Mutating a nanobody against a universal stress protein

The target is a universal stress protein from Aeromonas allosaccharophila.

Target sequence: MRNNIMLMLQGVDGEHDLFQYATALAKTLNGKLTLVHVIFNQKENARVLNVDIRSSISDRELAIRQKINEWRLSTDIIPNIETLLTDDIGNDLQTLLERCKINLLVIG

Starting nanobody, numbered sequentially along its chain: QVQLVESGGGLVQAEGSLRLSCLVSGDNFEEYTPGWYRQAPGKQREFVARIGPDGSTKYADSVRGRFTISKDNSKKTLYLQMGSLQPEDTAVYYCRLLYWRAYWGQGTQVTVSS

Folding the sequences together gives this model.
Amino acid sequence: MRNNIMLMLQGVDGEHDLFQYATALAKTLNGKLTLVHVIFNQKENARVLNVDIRSSISDRELAIRQKINEWRLSTDIIPNIETLLTDDIGNDLQTLLERCKINLLVIG
Amino acid sequence: QVQLVESGGGLVQAEGSLRLSCLVSGDNFEEYTPGWYRQAPGKQREFVARIGPDGSTKYADSVRGRFTISKDNSKKTLYLQMGSLQPEDTAVYYCRLLYWRAYWGQGTQVTVSS
Repeated sequence: MRNNIMLMLQGVDGEHDLFQYATALAKTLNGKLTLVHVIFNQKENARVLNVDIRSSISDRELAIRQKINEWRLSTDIIPNIETLLTDDIGNDLQTLLERCKINLLVIG
Repeated sequence: QVQLVESGGGLVQAEGSLRLSCLVSGDNFEEYTPGWYRQAPGKQREFVARIGPDGSTKYADSVRGRFTISKDNSKKTLYLQMGSLQPEDTAVYYCRLLYWRAYWGQGTQVTVSS
């Protein structure tokens, strides 16, 4: 049985070290690694998804994926990369941990 | 693109009941975690209830025992059965779907008169 490990990223400095820790943990445990880039967003109703917000989210997703691609050149672990857009992180995180059956959570 | 349409809101007397529905368009409804939020005038939007893919439910303390969330995967519809309604339940109720991104409906008004 594989361990399901989640690493939460916010796009701040110092997260390369968190990534290295999470990949080493996944390798040691022969586990699956999911990276979640968390974006806090207000007014996520239909109109909150206006063009400016959507464009900014897409750029942030591209940037973090490019960073992760560079970081993972030093490891064989291929993480699943997801973006969480949330205005209720407490409930959303609990939901994601339960749905994805995460048994190890890494946060900075 | 996922779209959410709430219905079933309206005016109801205290101690009354109301059933909200949320029709979801788009693929993979059964993979999402649908839920209900509400926003009373002048307050922050608050969690009401959610139901997971396995049917597990969670309720805010303020509604536990009075509200029941359910879903029908074949109809792509989320429900909220509200009983023992009180004036403090007056709010706009929003349907919400969570996978990796949250999707919101435009809301339906529920008004509970004393």

All structures and binding effects described here are predicted by computation rather than measured in the laboratory.

1. The first design is P53A/K58R, both in the binder's CDR2 loop. P53 rests against the target's R99, and K58 hydrogen-bonds to the target's N91 and Q94, all in a helical stretch. Engineered into the starting nanobody, the pair is predicted to tighten binding. A53 makes no lasting contact, while R58 trades the lysine's hydrogen bonds for a salt bridge with the target's E98. That charge pairing may help, but the effects of the two mutations cannot be separated. This design becomes the template, the sequence on which further mutations are made.

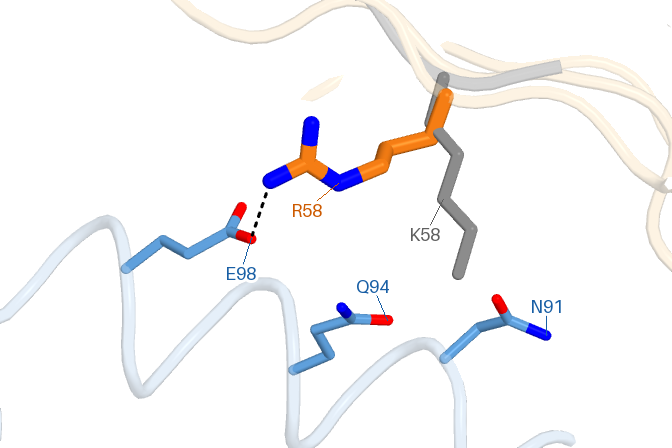
K58R beside the target's N91, Q94 and E98, with the old side chain in gray, the new one in orange and target residues in blue. Throughout, dashed lines are the polar contacts of just the one model drawn; the description keeps to bonds found in a majority of the models.

2. In the template, R50 of CDR2 hydrogen-bonds to the target's N91, Q94 and T95. Consider R50G, which is predicted to worsen binding greatly. The nanobody no longer has a reliable placement on the target. Glycine has no side chain to reach these polar groups and also makes the backbone more flexible, so the mutation probably removes an anchor. R50 stays.

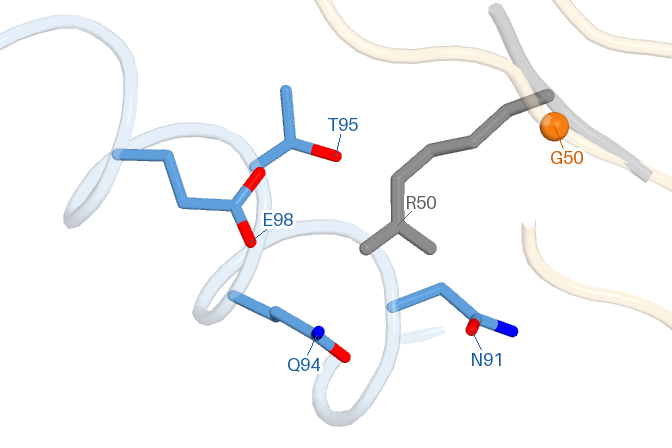
R50G with the target's N91, Q94, T95 and E98.

3. R58Y replaces the binder arginine that pairs with the target's E98. Once it is introduced, the predicted interaction persists essentially unaltered. Y58 hydrogen-bonds to the same glutamate and packs against it. A positive charge therefore seems optional here, provided that a large side chain can still donate a hydrogen bond. With nothing gained, the template keeps R58.

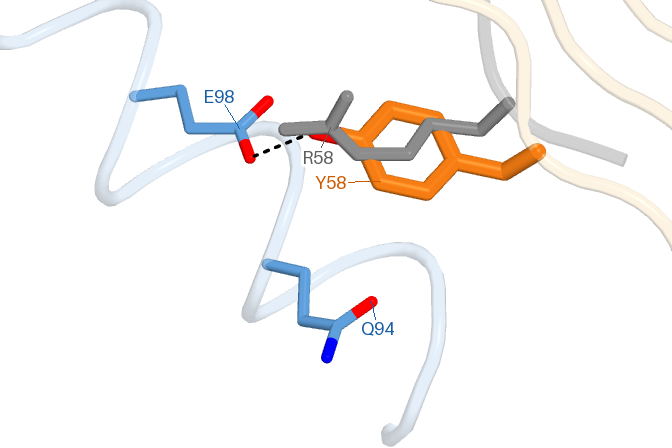
R58Y with the target's Q94 and E98.

4. E31I/L98N changes two binder loops. E31 in CDR1 only grazes the target's R99, while L98 in CDR3 packs against the target's D92 and T95. For this pair, predicted binding is much lower. The complex is too uncertain to assign new contacts. A polar asparagine may be a poor substitute for leucine against the helix, though losing the acidic E31 near a target arginine could also matter. Neither mutation is kept.

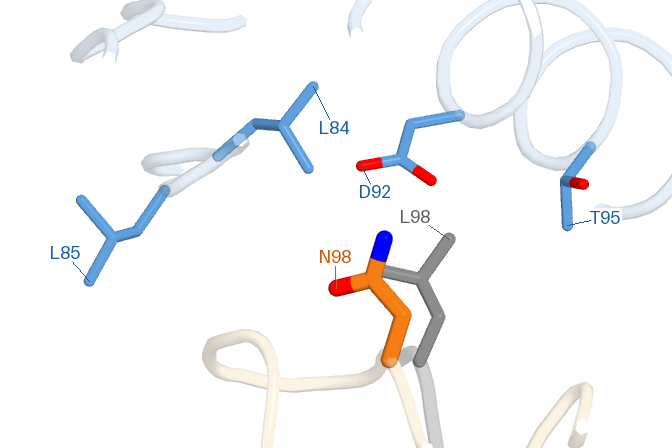
L98N, laid onto the earlier design's pose, with the target's L84, L85, D92 and T95.

5. A102L enlarges a CDR3 residue that just brushes L85, on a strand of the target. Introduced into the template, it produces a large predicted loss in binding. No dependable binding geometry remains, and the alanine's faint contact does not explain why. Leucine may crowd the interface or distort the loop, since a residue that touches little does not necessarily have room to grow. A102 is retained.

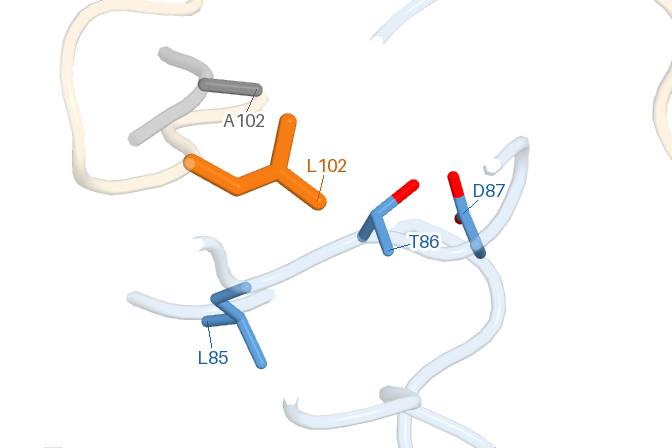
A102L with the target's L85, T86 and D87.

6. L98F puts an aromatic ring in place of the CDR3 leucine that lies against the target's D92 and T95. Compared with the template, the mutant is predicted to bind far better. F98 keeps those contacts and also reaches the target's L84 and L96. The ring probably fills a hydrophobic space between strand and helix that leucine leaves partly empty. Other binder residues adjust: E31 gains a backbone hydrogen bond with the target's R99, R50 packs on the target's N91, and Y99 packs on the target's L96. In exchange, the binder's Y99 loses its backbone hydrogen bond with the target's R99, and its W100 loses a hydrogen bond to the target's E82 and packing against the target's C100. The template now carries P53A/K58R/L98F.

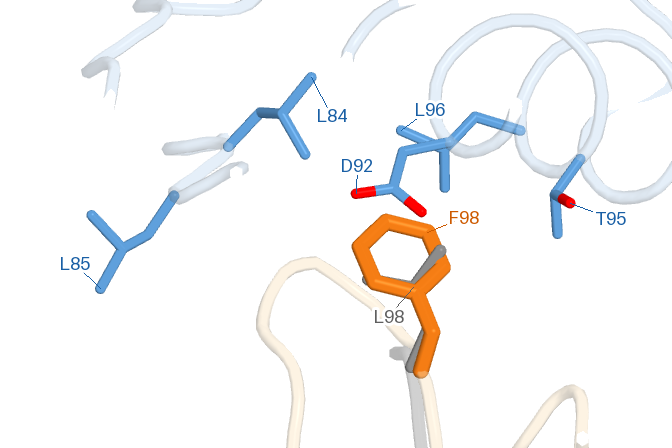
L98F with the target's L84, L85, D92, T95 and L96.

7. R96M/F98L alters two CDR3 residues. R96 forms salt bridges with the target's D87 and D92, and F98 packs among the target's L84, D92, T95 and L96. Engineered into the template, these mutations are predicted to loosen binding severely. The model cannot place the nanobody with confidence. Returning to leucine presumably gives up the ring's advantage, but the previous template has that leucine and still docks. This points to R96M as an added cost, probably because neutral methionine cannot pair with the aspartates. The template is unchanged.

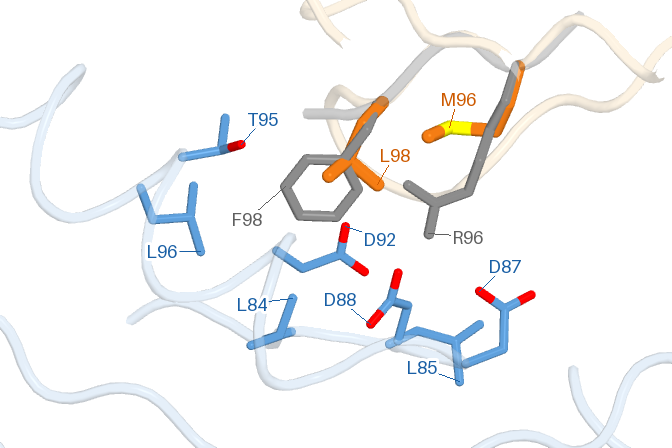
R96M/F98L, laid onto the earlier design's pose, with the target's L84, L85, D87, D88, D92, T95 and L96.

8. The binder's F98 sits against the target's L84 and L96 as well as D92 and T95. Consider F98H, which is expected to worsen binding sharply. No convincing arrangement of the complex emerges. Histidine is aromatic, but it is smaller and more polar than phenylalanine, and its nitrogens need hydrogen-bond partners that leucine side chains cannot offer. A ring alone appears insufficient, and F98 stays.

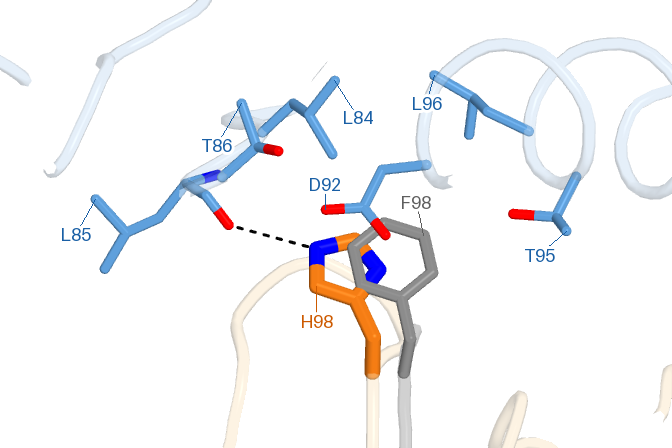
F98H with the target's L84, L85, T86, D92, T95 and L96.

9. R96H changes only the binder arginine that bridges D87, in a target loop, and D92, in the target helix. Once it is introduced, the modelled interaction weakens drastically. The nanobody's position becomes uncertain. Histidine is shorter than arginine and mostly uncharged at neutral pH, so it probably lacks both the reach and the charge for this acidic site. The template keeps R96.

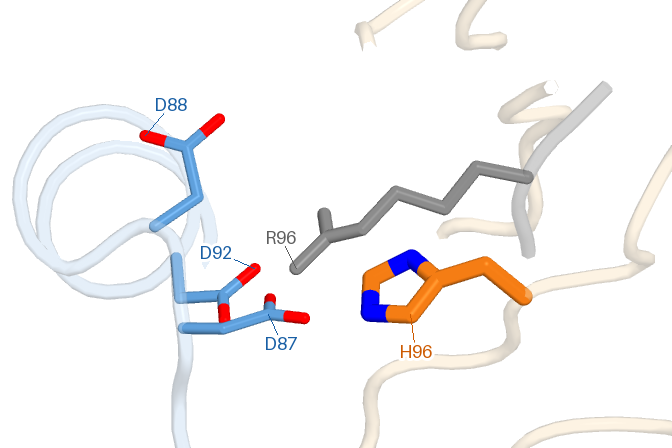
R96H with the target's D87, D88 and D92.

10. Y99E replaces a CDR3 tyrosine that packs against the target's L96 and R99. For this mutation, computed binding is far lower. There is no trustworthy model of the new contacts. Although glutamate might seem a natural partner for the target's arginine, it gives up the broad packing surface and brings a negative charge near a leucine, which may outweigh any attraction. Y99 remains.

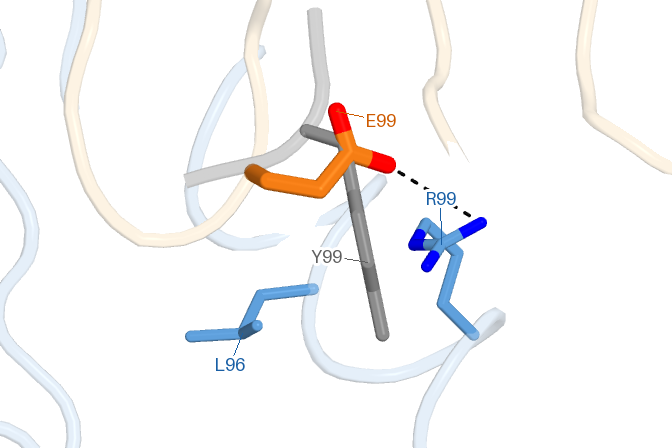
Y99E with the target's L96 and R99.

11. F98Y/Y99M changes neighbouring CDR3 residues. F98 contacts the target's L84, D92, T95 and L96, and Y99 contacts the target's L96 and R99. Introduced into the template, the pair produces a steep drop in predicted binding. The complex has no well-defined geometry. The added hydroxyl at binder position 98 may fit badly among the leucines, or methionine may pack less well than the ring it replaces. Either or both could be responsible, and neither is carried forward.

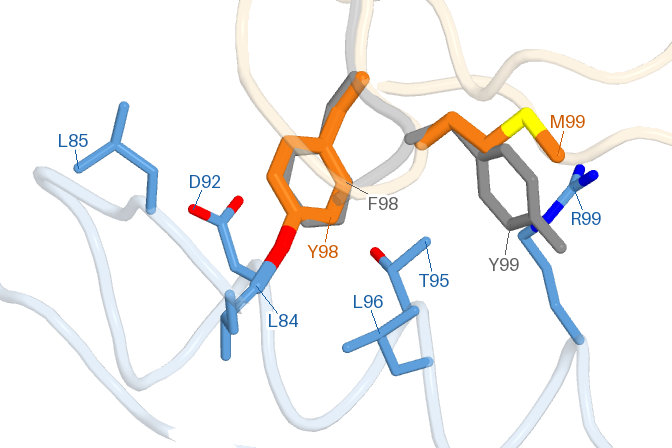
F98Y/Y99M with the target's L84, L85, D92, T95, L96 and R99.

12. In Y32V/R96N, the CDR1 residue Y32 has only a glancing contact with the target's R99, whereas the binder's R96 makes the salt bridges to the target's D87 and D92. Against the template, this design is predicted to fare far worse. It yields no reliable docked structure. A short, neutral asparagine failing to replace arginine would agree with the methionine and histidine results, although Y32V may contribute. Both mutations are dropped.

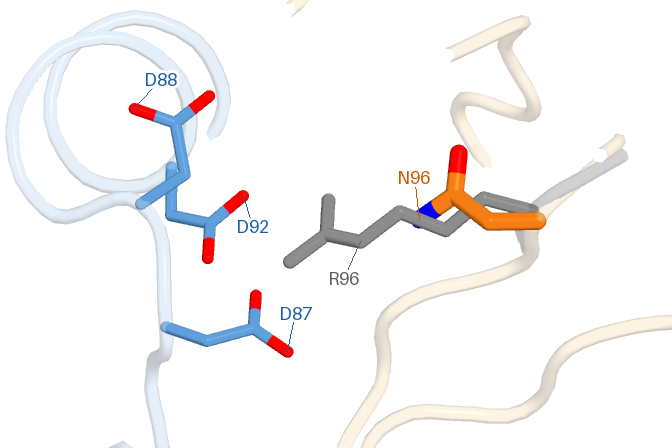
R96N, laid onto the earlier design's pose, with the target's D87, D88 and D92.

13. R50K/R101L replaces two binder arginines. R50 hydrogen-bonds to the target's N91, Q94 and T95 and packs on N91, while R101 in CDR3 lies against the target's L85. Engineered into the template, the pair is predicted to loosen binding greatly. How the nanobody would sit is unclear. Lysine keeps the charge but lacks arginine's flat guanidinium group, which can donate hydrogen bonds in several directions. That could explain the loss, but R101L is not tested alone and may share the blame. Both arginines stay.

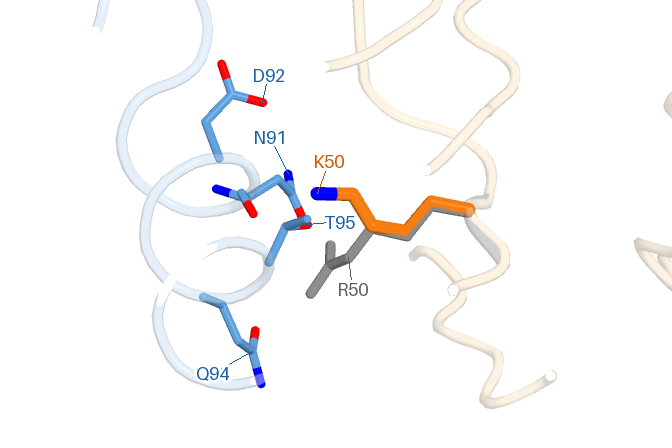
R50K, laid onto the earlier design's pose, with the target's N91, D92, Q94 and T95.

14. The binder's F98 again offers its contacts with the target's L84, D92, T95 and L96 for comparison. Consider F98D, which is predicted to weaken binding severely. No credible binding position is found. Aspartate would leave much of the space empty and put a negative charge beside both the leucines and the acidic D92, a likely mismatch in size and chemistry. F98 is kept.

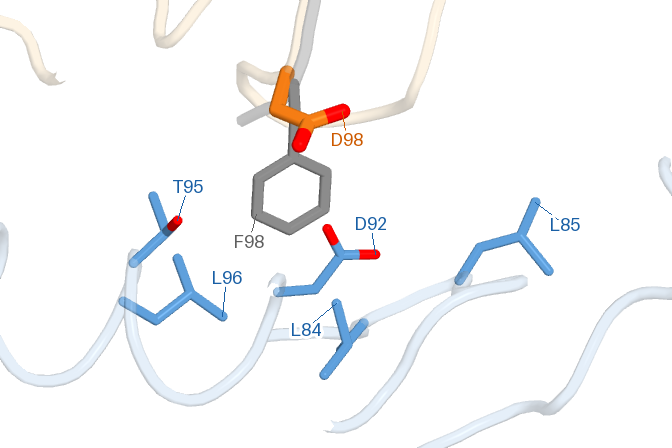
F98D with the target's L84, L85, D92, T95 and L96.

15. Y99R replaces the binder tyrosine that rests on the target's L96 and R99. Once it is introduced, the predicted interaction stays about the same. The new arginine packs against the target's R99 and makes a backbone hydrogen bond with it, despite bringing like charges close together. The contact with the target's L96 goes, as does the backbone hydrogen bond from the binder's E31 to the target's R99. Arginine, like tyrosine, is long with a flat end, so packing may count for more than charge pairing here, which would also fit the glutamate result. The template retains Y99.

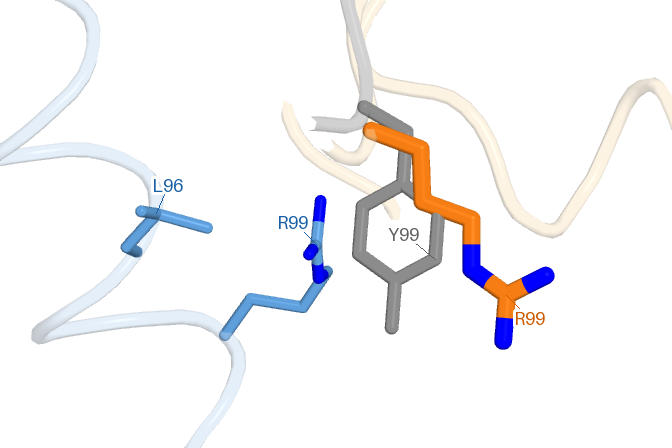
Y99R on the binder, with the target's L96 and R99.

16. T33R lengthens a small CDR1 residue that packs against the target's T95. For this mutation, predicted binding is much lower. The model settles on no dependable complex. Arginine is probably too bulky for such close contact with the helix, and it adds positive charge near the target's R99. T33 stays.

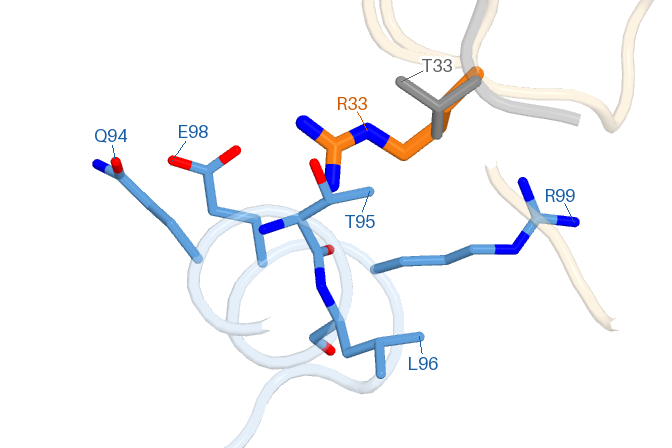
T33R, laid onto the earlier design's pose, with the target's Q94, T95, L96, E98 and R99.

The best design overall is P53A/K58R/L98F, from design 6. It is predicted to bind far better than the starting nanobody, and its modelled interface is moderately confident.

Final sequence: QVQLVESGGGLVQAEGSLRLSCLVSGDNFEEYTPGWYRQAPGKQREFVARIGADGSTRYADSVRGRFTISKDNSKKTLYLQMGSLQPEDTAVYYCRLFYWRAYWGQGTQVTVSS

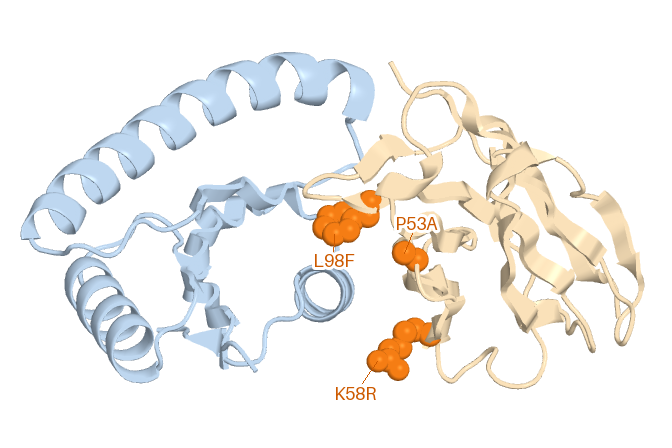
The whole final complex, with the target in pale blue, the binder in pale orange and the side chains that differ from the start as orange spheres.

The predictions favor a binder that covers the target's helix from N91 to R99 and the adjoining strand and loop. At binder position 98 they favor a large nonpolar ring, phenylalanine, against the target's L84 and L96. They favor arginine at binder position 96 for the acidic D87 and D92, and at position 50 for the polar N91, Q94 and T95. There is more freedom at binder positions 58, facing the target's E98, and 99, facing the target's R99, where arginine and tyrosine do about equally well.

The binder's W100 packs on the target's V36, E82, L84 and L96 and makes a backbone-to-backbone hydrogen bond with L85. The framework residues Y37, F47 and W104 meet the target's D88, N91 and D87, respectively. None of these binder residues is mutated, so their importance is inferred from contacts alone.

On the binder, the predictions argue against polar or charged residues at 98, replacing the arginines at 50 and 96, glutamate at 99, and bulky substitutes for the small T33 and A102.